Designing a minibinder against bacterial NADH dehydrogenase

The target is NADH dehydrogenase from Bacteria; the chain shown may be one domain of it.

Target sequence: MMGESNEERKPKKVTLIVFSGEMDRAIAAFNIAVGAASMGMETTMFFTFWGLNILKRPNARSKASGFIRKMLSAMSPRGPHRLPLSKLNMLGIGPVMMKKLMKKHSVPGVVEMLSLARQSGVRLIACTVTMELMGISKEALIDEVDSYAGVAAYLGEATHSNVNLFV

Starting binder sequence: SDDDEDELFKILAKEFDAMEDQFYQLFANLAASNNGGNPTVAAGATPLSPEELEKRGEEFDKNLKPFAKFMKKLQ

This is the structural model for those sequences.
Amino acid sequence: MMGESNEERKPKKVTLIVFSGEMDRAIAAFNIAVGAASMGMETTMFFTFWGLNILKRPNARSKASGFIRKMLSAMSPRGPHRLPLSKLNMLGIGPVMMKKLMKKHSVPGVVEMLSLARQSGVRLIACTVTMELMGISKEALIDEVDSYAGVAAYLGEATHSNVNLFV
Amino acid sequence: SDDDEDELFKILAKEFDAMEDQFYQLFANLAASNNGGNPTVAAGATPLSPEELEKRGEEFDKNLKPFAKFMKKLQ
Repeated sequence: MMGESNEERKPKKVTLIVFSGEMDRAIAAFNIAVGAASMGMETTMFFTFWGLNILKRPNARSKASGFIRKMLSAMSPRGPHRLPLSKLNMLGIGPVMMKKLMKKHSVPGVVEMLSLARQSGVRLIACTVTMELMGISKEALIDEVDSYAGVAAYLGEATHSNVNLFV
Repeated sequence: SDDDEDELFKILAKEFDAMEDQFYQLFANLAASNNGGNPTVAAGATPLSPEELEKRGEEFDKNLKPFAKFMKKLQ
């Protein structure tokens, strides 16, 4: 009788927080998420704060986002805001490598990347708490959003995930 | 007046930054707690149980709602 060397394993879980709303970081997050899903990992992208702007419909208008950006740009120096982000970025792809990816492959639009992520089995979650903060309604977001959840729900999932990335 | 409006914006910007910092702190606590094989950024972070992290998340969601409603009225 041959021993079974292949053992049943639970799929590894990956969560990615999409925070910044910057296109080069969003592309990196999508590539990581699609890659993880292609390897059979259960993969979730949680869009919060400025990252919610990635999920907006092309013709959606949000006065709240403009108001908040005006408020912050008029008052805050950029230094303290950037320091916490850099300290928490554990596995981000550098801007130089991301720009090379965009130039080499003629980066598809955001809608196309979101559609690809969904086709790959990536779950797209919009943060309800920061939607309220940013003045973003569900109607302003694309149909591809799988669910709407608060920070507590994200943390509940993330504490049982193998990898949690912040971008 | 412009001076009063500028002072209000400074207060709101400070509260908004505080909410962002609190969210970052939750992730830092998560990273410190769930570091089985993953790199950890432990900038002042304390490991927490899954139950305590969820509780902190619930507190964050609850505490942010009054501020979010106030910001919505201004917009």

Every structure and every binding outcome described here is computed by a model; none has been measured.

1. The first mutant carries Met19Phe + Lys65Arg, one change in each of the binder's two helices. It is predicted to boost binding, and it becomes the working design. On helix 1, Met19 lies at the edge of the interface, lightly touching the target's Phe49, and Phe19 does much the same. On helix 2, Lys65 only grazes the target's Glu132, whereas Arg65 forms a salt bridge with it. That new pairing of opposite charges may account for the gain, though the two changes are not tested apart.

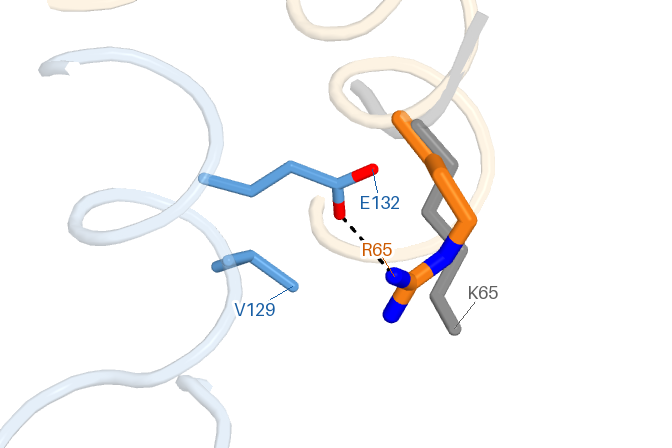
Close-up of Lys65Arg with target residues Val129 and Glu132; the old side chain is gray, the new one orange and the target's residues blue. Only one of the repeated predictions is pictured each time, with dashes for its possible hydrogen bonds; the text goes by what most predictions agree on, which may be fewer bonds.

2. The next mutant combines Ala31Asn, near the end of helix 1, with Thr46Lys in the loop between the helices. Together they are predicted to be harmless: the mutant ranks level with the working design, which stays as it was. Ala31 has no steady contact with the target, and Asn31 gains only a light touch on the target's Asn164. Residue 46 faces no target residue before or after. With so little altered at the interface, a flat result is unsurprising.

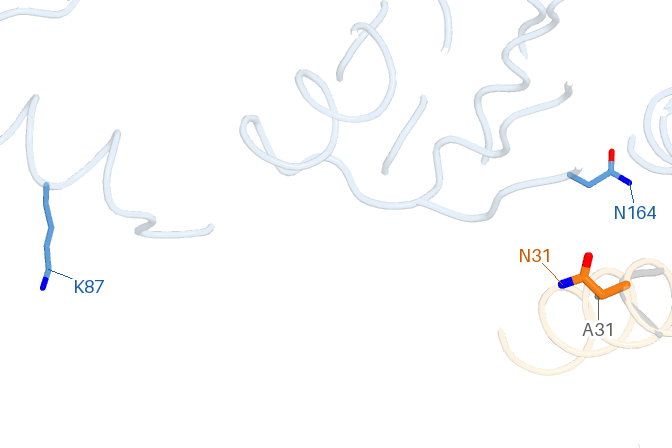
Close-up of Ala31Asn with target residues Lys87 and Asn164.

3. Four changes arrive together in Asp17Glu + Phe23Leu + Leu30Ile + Gly57Phe. Predicted affinity decreases by a large margin, and the working design is kept. In that design, Phe23 on helix 1 sits among the target's Ile17, Phe19, Thr48, Phe49, Val151 and Phe166, while Leu30 lies against Tyr154, Leu155, Ala158, Thr159 and Asn164. Asp17 meets Met75, and Gly57 on helix 2 passes close to Val151, Ala152 and Leu155. The model finds no reliable placement for the mutant, so there are no new contacts to compare. Losing the aromatic ring at 23 and adding bulk at 57 are both plausible causes, but neither is isolated.

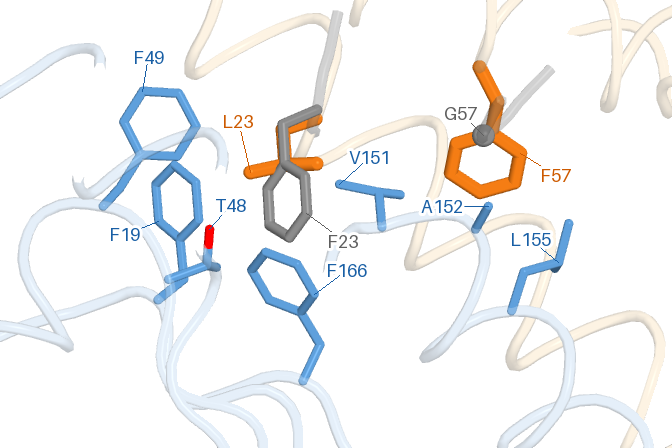
Close-up of Phe23Leu and Gly57Phe with target residues Phe19, Thr48, Phe49, Val151, Ala152, Leu155 and Phe166.

4. This mutant pairs a loop change with three on helix 2: Ala43Tyr + Glu54Arg + Arg65Gln + Ala68Gln. It scores far below the working design, which is retained. Tyr43 finds no target partner, just like Ala43. Arg54 sits less closely against the target's Gly156 than Glu54 does. Gln68 hydrogen-bonds to the backbone of Val129 and still meets Glu132, but gives up Leu133. Gln65 loses the salt bridge to Glu132, as expected of an uncharged side chain. That loss may contribute, yet the size of the drop cannot be assigned to any one change. A new salt bridge between the binder's Asp17 and the target's Arg78 does not rescue the mutant.

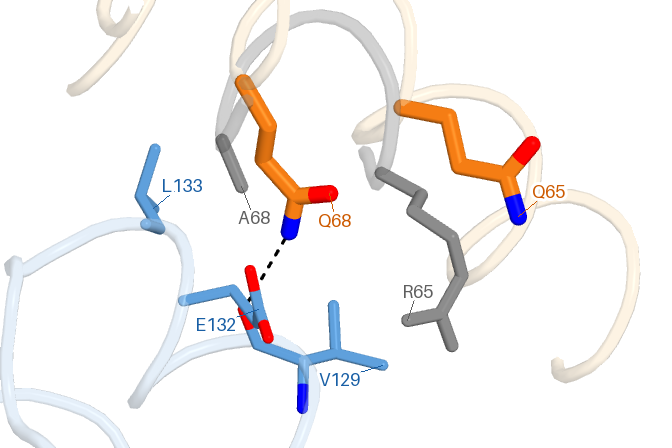
Close-up of Ala68Gln and Arg65Gln with target residues Val129, Glu132 and Leu133.

5. Two larger aromatic side chains enter helix 2 in Leu64Phe + Ala68Tyr. The mutant is predicted to diminish binding strongly, so the working design does not change. Phe64 still rests on the target's Val129 and Leu133, as Leu64 does. Tyr68 keeps Ala68's neighbours, Glu132 and Leu133, and adds a hydrogen bond to the backbone of Glu132. Elsewhere, however, the binder's Glu20 loses its hydrogen bond to Trp50, and Phe60 moves off Phe49. The extra bulk may disturb the fit between helix 2 and the target, but the local contacts alone do not explain so large a loss.

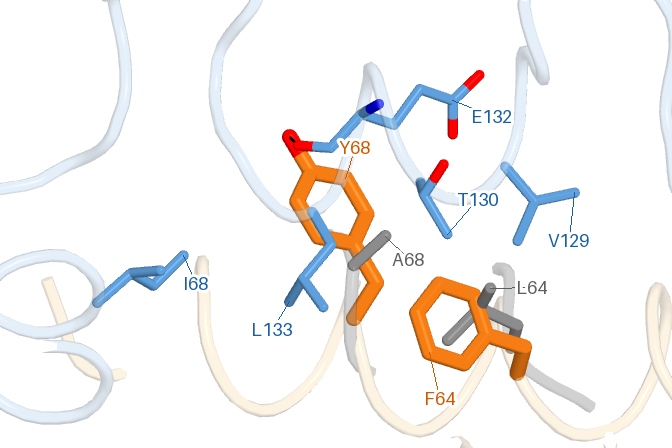
Close-up of Ala68Tyr and Leu64Phe with target residues Ile68, Val129, Thr130, Glu132 and Leu133.

6. Next comes Asp17Asn + Glu20Asp + Asn38Asp + Leu64Arg. It ranks far worse, and the working design stands. On helix 1, Asn17 keeps Met75 and reaches Arg78. Glu20 normally lies against Phe19 and Phe49 of the target and hydrogen-bonds to Trp50; the shorter Asp20 keeps only Phe19 and forms a salt bridge with Arg82 instead. Asp38, in the loop, meets nothing. On helix 2, Arg64 retains just a slight touch on Val129 where Leu64 covers Val129 and Leu133. Putting a charge on this greasy patch is a likely contributor, though the four changes are not separated.

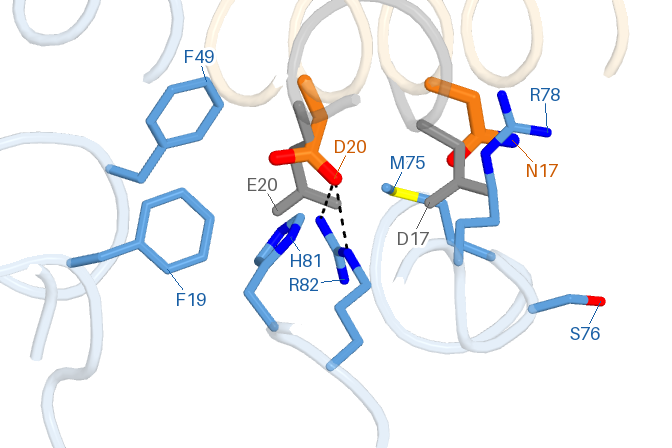
Close-up of Glu20Asp and Asp17Asn with target residues Phe19, Phe49, Met75, Ser76, Arg78, His81 and Arg82.

7. Both changes in Thr40Ser + Ala42Leu fall in the loop between the helices. They are predicted to be harmless, leaving binding about equal and the working design in place. None of the four side chains involved, old or new, has a steady contact with the target. This stretch seems to tolerate small substitutions because it lies away from the interface.

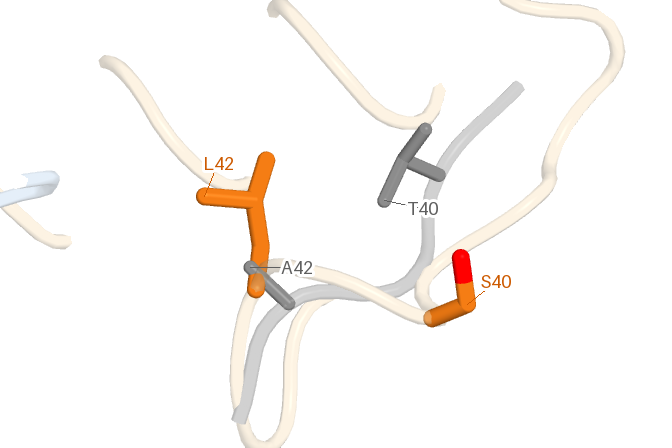
Close-up of Thr40Ser and Ala42Leu, with the old binder laid onto the new pose; no target residue is close enough to be drawn.

8. Helix 1 changes twice in Phe19Met + Phe23Val. Predicted affinity decreases sharply, and the working design is kept. Met19 touches the target's Phe49 as lightly as Phe19 does. Val23 retains Phe49 but loses Ile17, Phe19, Thr48, Val151 and Phe166, and the binder's Phe27 also lets go of Asn164 and Leu165. Since the starting design already had Met19, the small, ringless Val23 is the likelier source of most of the damage.

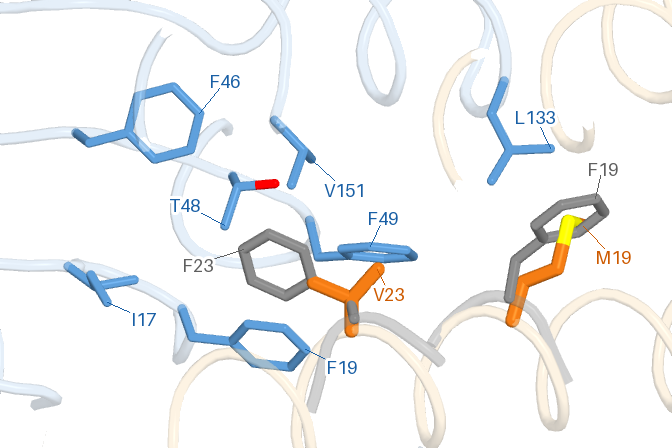
Close-up of Phe23Val and Phe19Met with target residues Ile17, Phe19, Phe46, Thr48, Phe49, Leu133 and Val151.

9. The mutant Leu30Lys + Glu54Leu alters one residue on each helix. It scores below the working design, which carries on unchanged. Lys30 keeps only a faint touch on the target's Asn164, where Leu30 covers Tyr154, Leu155, Ala158 and Thr159 as well. Leu54 exchanges Gly156 for Leu155 and Thr159, a reasonable greasy contact that does not offset the loss. A charged lysine probably suits the mostly nonpolar surroundings of position 30 poorly, but the pair is not tested separately.

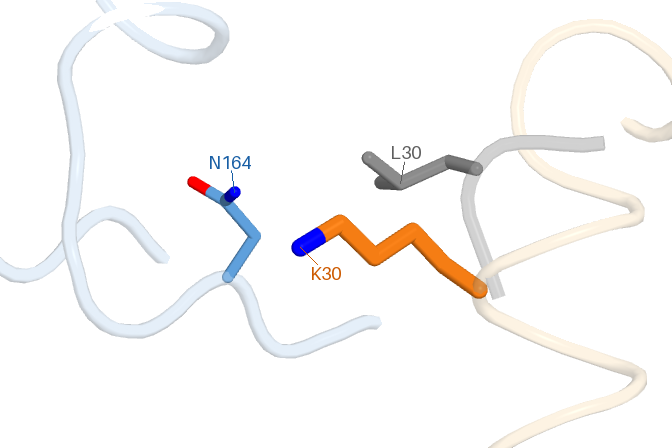
Close-up of Leu30Lys, with the old binder laid onto the new pose, and target residue Asn164.

10. Four helix 1 changes make up Phe9Met + Ala13Lys + Asp17Arg + Ala31Asn. This mutant ranks better and becomes the new working design. Met9 holds the target's Phe67 and Met71 and adds Lys70. Lys13 keeps Ala13's neighbours, Met71 and Met75. Arg17 stays on Met75, reaches Arg78 and hydrogen-bonds to the backbone of Ser76, despite the like charge of Arg78 nearby. Asn31 again just brushes Asn164. The longer side chains at 9 and 17 reach more of the target, which may help, but the gain belongs to the group.

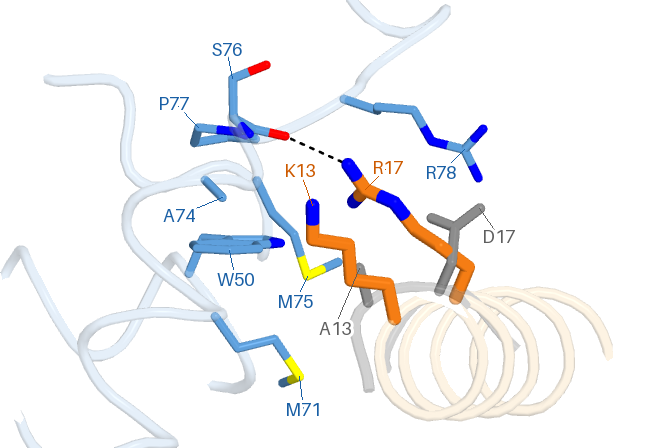
Close-up of Asp17Arg and Ala13Lys with target residues Trp50, Met71, Ala74, Met75, Ser76, Pro77 and Arg78.

11. Glu5Asp + Asn34Asp touches the start of helix 1 and the loop that follows it. The mutant is predicted to bind about equally well, and the working design remains. Glu5 has a salt bridge with the target's Lys70; the shorter Asp5 loses it and only skims Phe67. Asn34 hydrogen-bonds to the backbone of Ser161, while Asp34 makes no steady contact. Losing both polar links at no predicted cost suggests that neither matters much here.

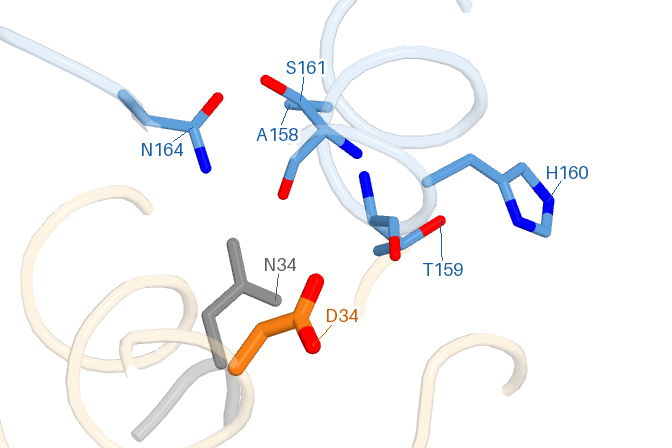
Close-up of Asn34Asp with target residues Ala158, Thr159, His160, Ser161 and Asn164.

12. Neighbouring helix 1 residues change in Phe19Leu + Glu20Thr. Together they are predicted to be very harmful, so the working design is not replaced. Glu20 lies against the target's Phe19 and Phe49 and hydrogen-bonds to Trp50; the binder's own Phe19 merely touches Phe49. The model cannot place this mutant reliably, which leaves the new contacts unknown. Threonine is shorter than glutamate and uncharged, so it may fail to replace Glu20's contacts.

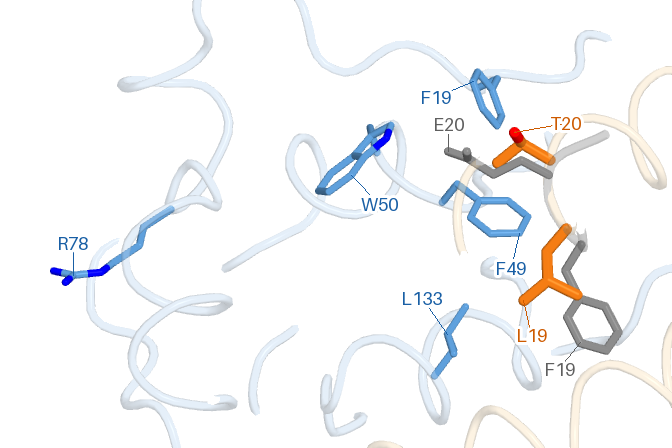
Close-up of Glu20Thr and Phe19Leu with target residues Phe19, Phe49, Trp50, Arg78 and Leu133.

13. Leu12Ile + Gln75Glu makes a mild swap on helix 1 and another at the binder's last residue. Predicted binding is essentially unchanged, and so is the working design. Ile12 keeps the target's Phe67 and adds Met71, while Glu75 stays against Ile68 just as Gln75 does. Similar size and preserved contacts fit the flat result.

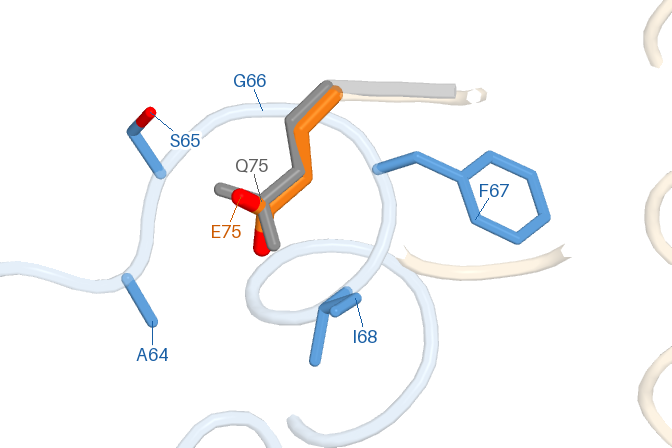
Close-up of Gln75Glu with target residues Ala64, Ser65, Gly66, Phe67 and Ile68.

14. One residue on each helix changes in Glu5Val + Glu58Tyr. The mutant scores far below the working design, which is retained. Glu5 pairs with the target's Lys70, and Glu58 lies against Ala152. The mutant has no dependable modelled position, so its contacts cannot be read. Valine cannot form the salt bridge, but Glu5Asp also lost it without penalty; the much bulkier Tyr58 is therefore a reasonable suspect, though unproven.

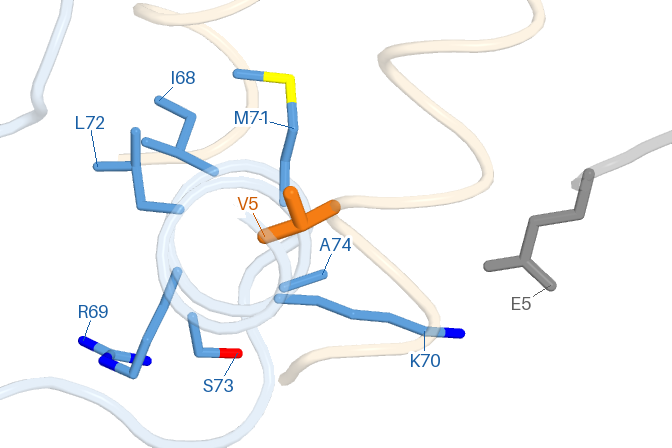
Close-up of Glu5Val, with the variant laid onto the earlier design's pose, and target residues Ile68, Arg69, Lys70, Met71, Leu72, Ser73 and Ala74.

15. Two adjacent loop residues just after helix 1 change in Asn34Leu + Asn35Pro. The pair is predicted to be helpful, and the mutant becomes the working design. Leu34 gives up Asn34's hydrogen bond to the backbone of Ser161 and rests on the target's Thr159 instead. Pro35, like Asn35, has no steady target contact. The new nonpolar contact at 34 may help, and proline may stiffen the loop, but the two effects are not separated.

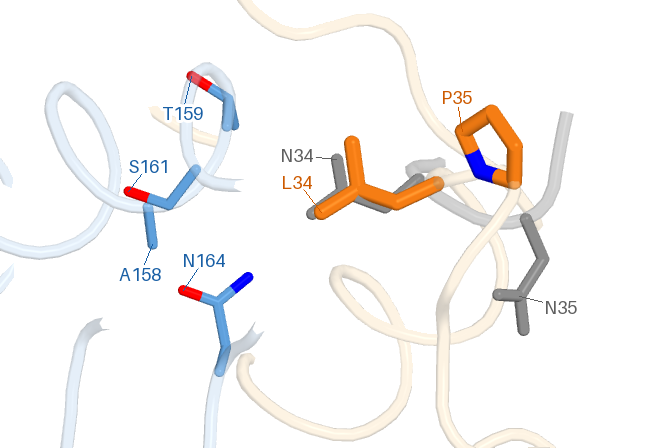
Close-up of Asn34Leu and Asn35Pro with target residues Ala158, Thr159, Ser161 and Asn164.

16. Glu5Lys + Glu20Asp alters two acidic residues on helix 1. Predicted affinity decreases, and the working design stays. Lys5 touches the target's Phe67 more lightly than Glu5 does. Asp20 is left with slight touches on Phe19, Phe49, Trp50 and Arg78, without the hydrogen bond to Trp50. Its shorter side chain probably reaches less well, although Lys5 may share the blame.

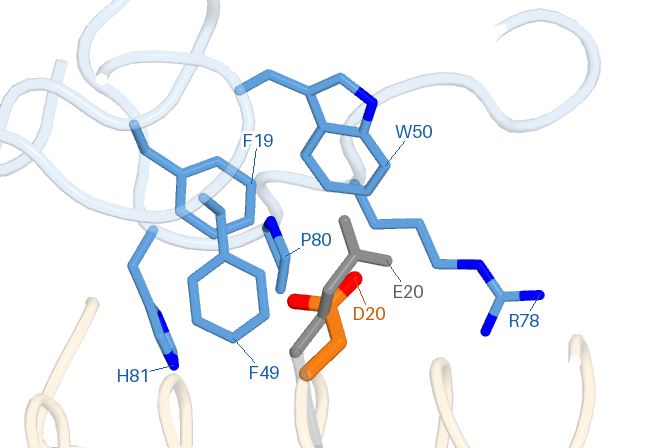
Close-up of Glu20Asp with target residues Phe19, Phe49, Trp50, Arg78, Pro80 and His81.

The best design overall is therefore the mutant that added Asn34Leu + Asn35Pro to the earlier accepted changes. It is predicted to bind far better than the starting design.

Final binder sequence: SDDDEDELMKILKKEFRAFEDQFYQLFANLNASLPGGNPTVAAGATPLSPEELEKRGEEFDKNLRPFAKFMKKLQ

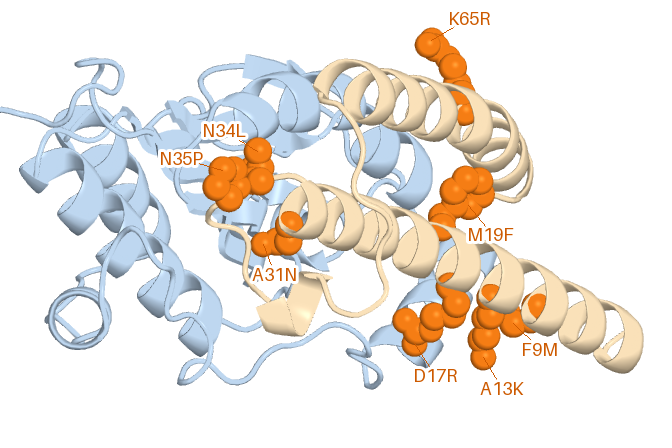
The whole final complex, with the target pale blue, the binder pale orange and the side chains that differ from the start as orange spheres.

What this target wants from a binder

The predictions favor a greasy ridge along helix 1. Phe23 is its centre: both smaller replacements, leucine and valine, came in mutants that fell far, so a large aromatic ring looks best there. Position 30 favors leucine, and lysine is a poor bet. Glu20 deserves to be kept, since every mutant that shortened it lost predicted affinity, always alongside other changes. Methionine at 9, lysine at 13 and arginine at 17 are favored as a set.

On helix 2, the predictions favor leucine at 64 and small alanine at 68, with arginine at 65 to pair with the target's Glu132. Avoid a charge at 64, and be wary of added bulk at 57, 58, 64 and 68, although none of these was tested alone. Leucine at 34 followed by proline at 35 is favored as a pair. The loop at 40 and 42 appears free to vary, at least for small changes, and offers little to gain.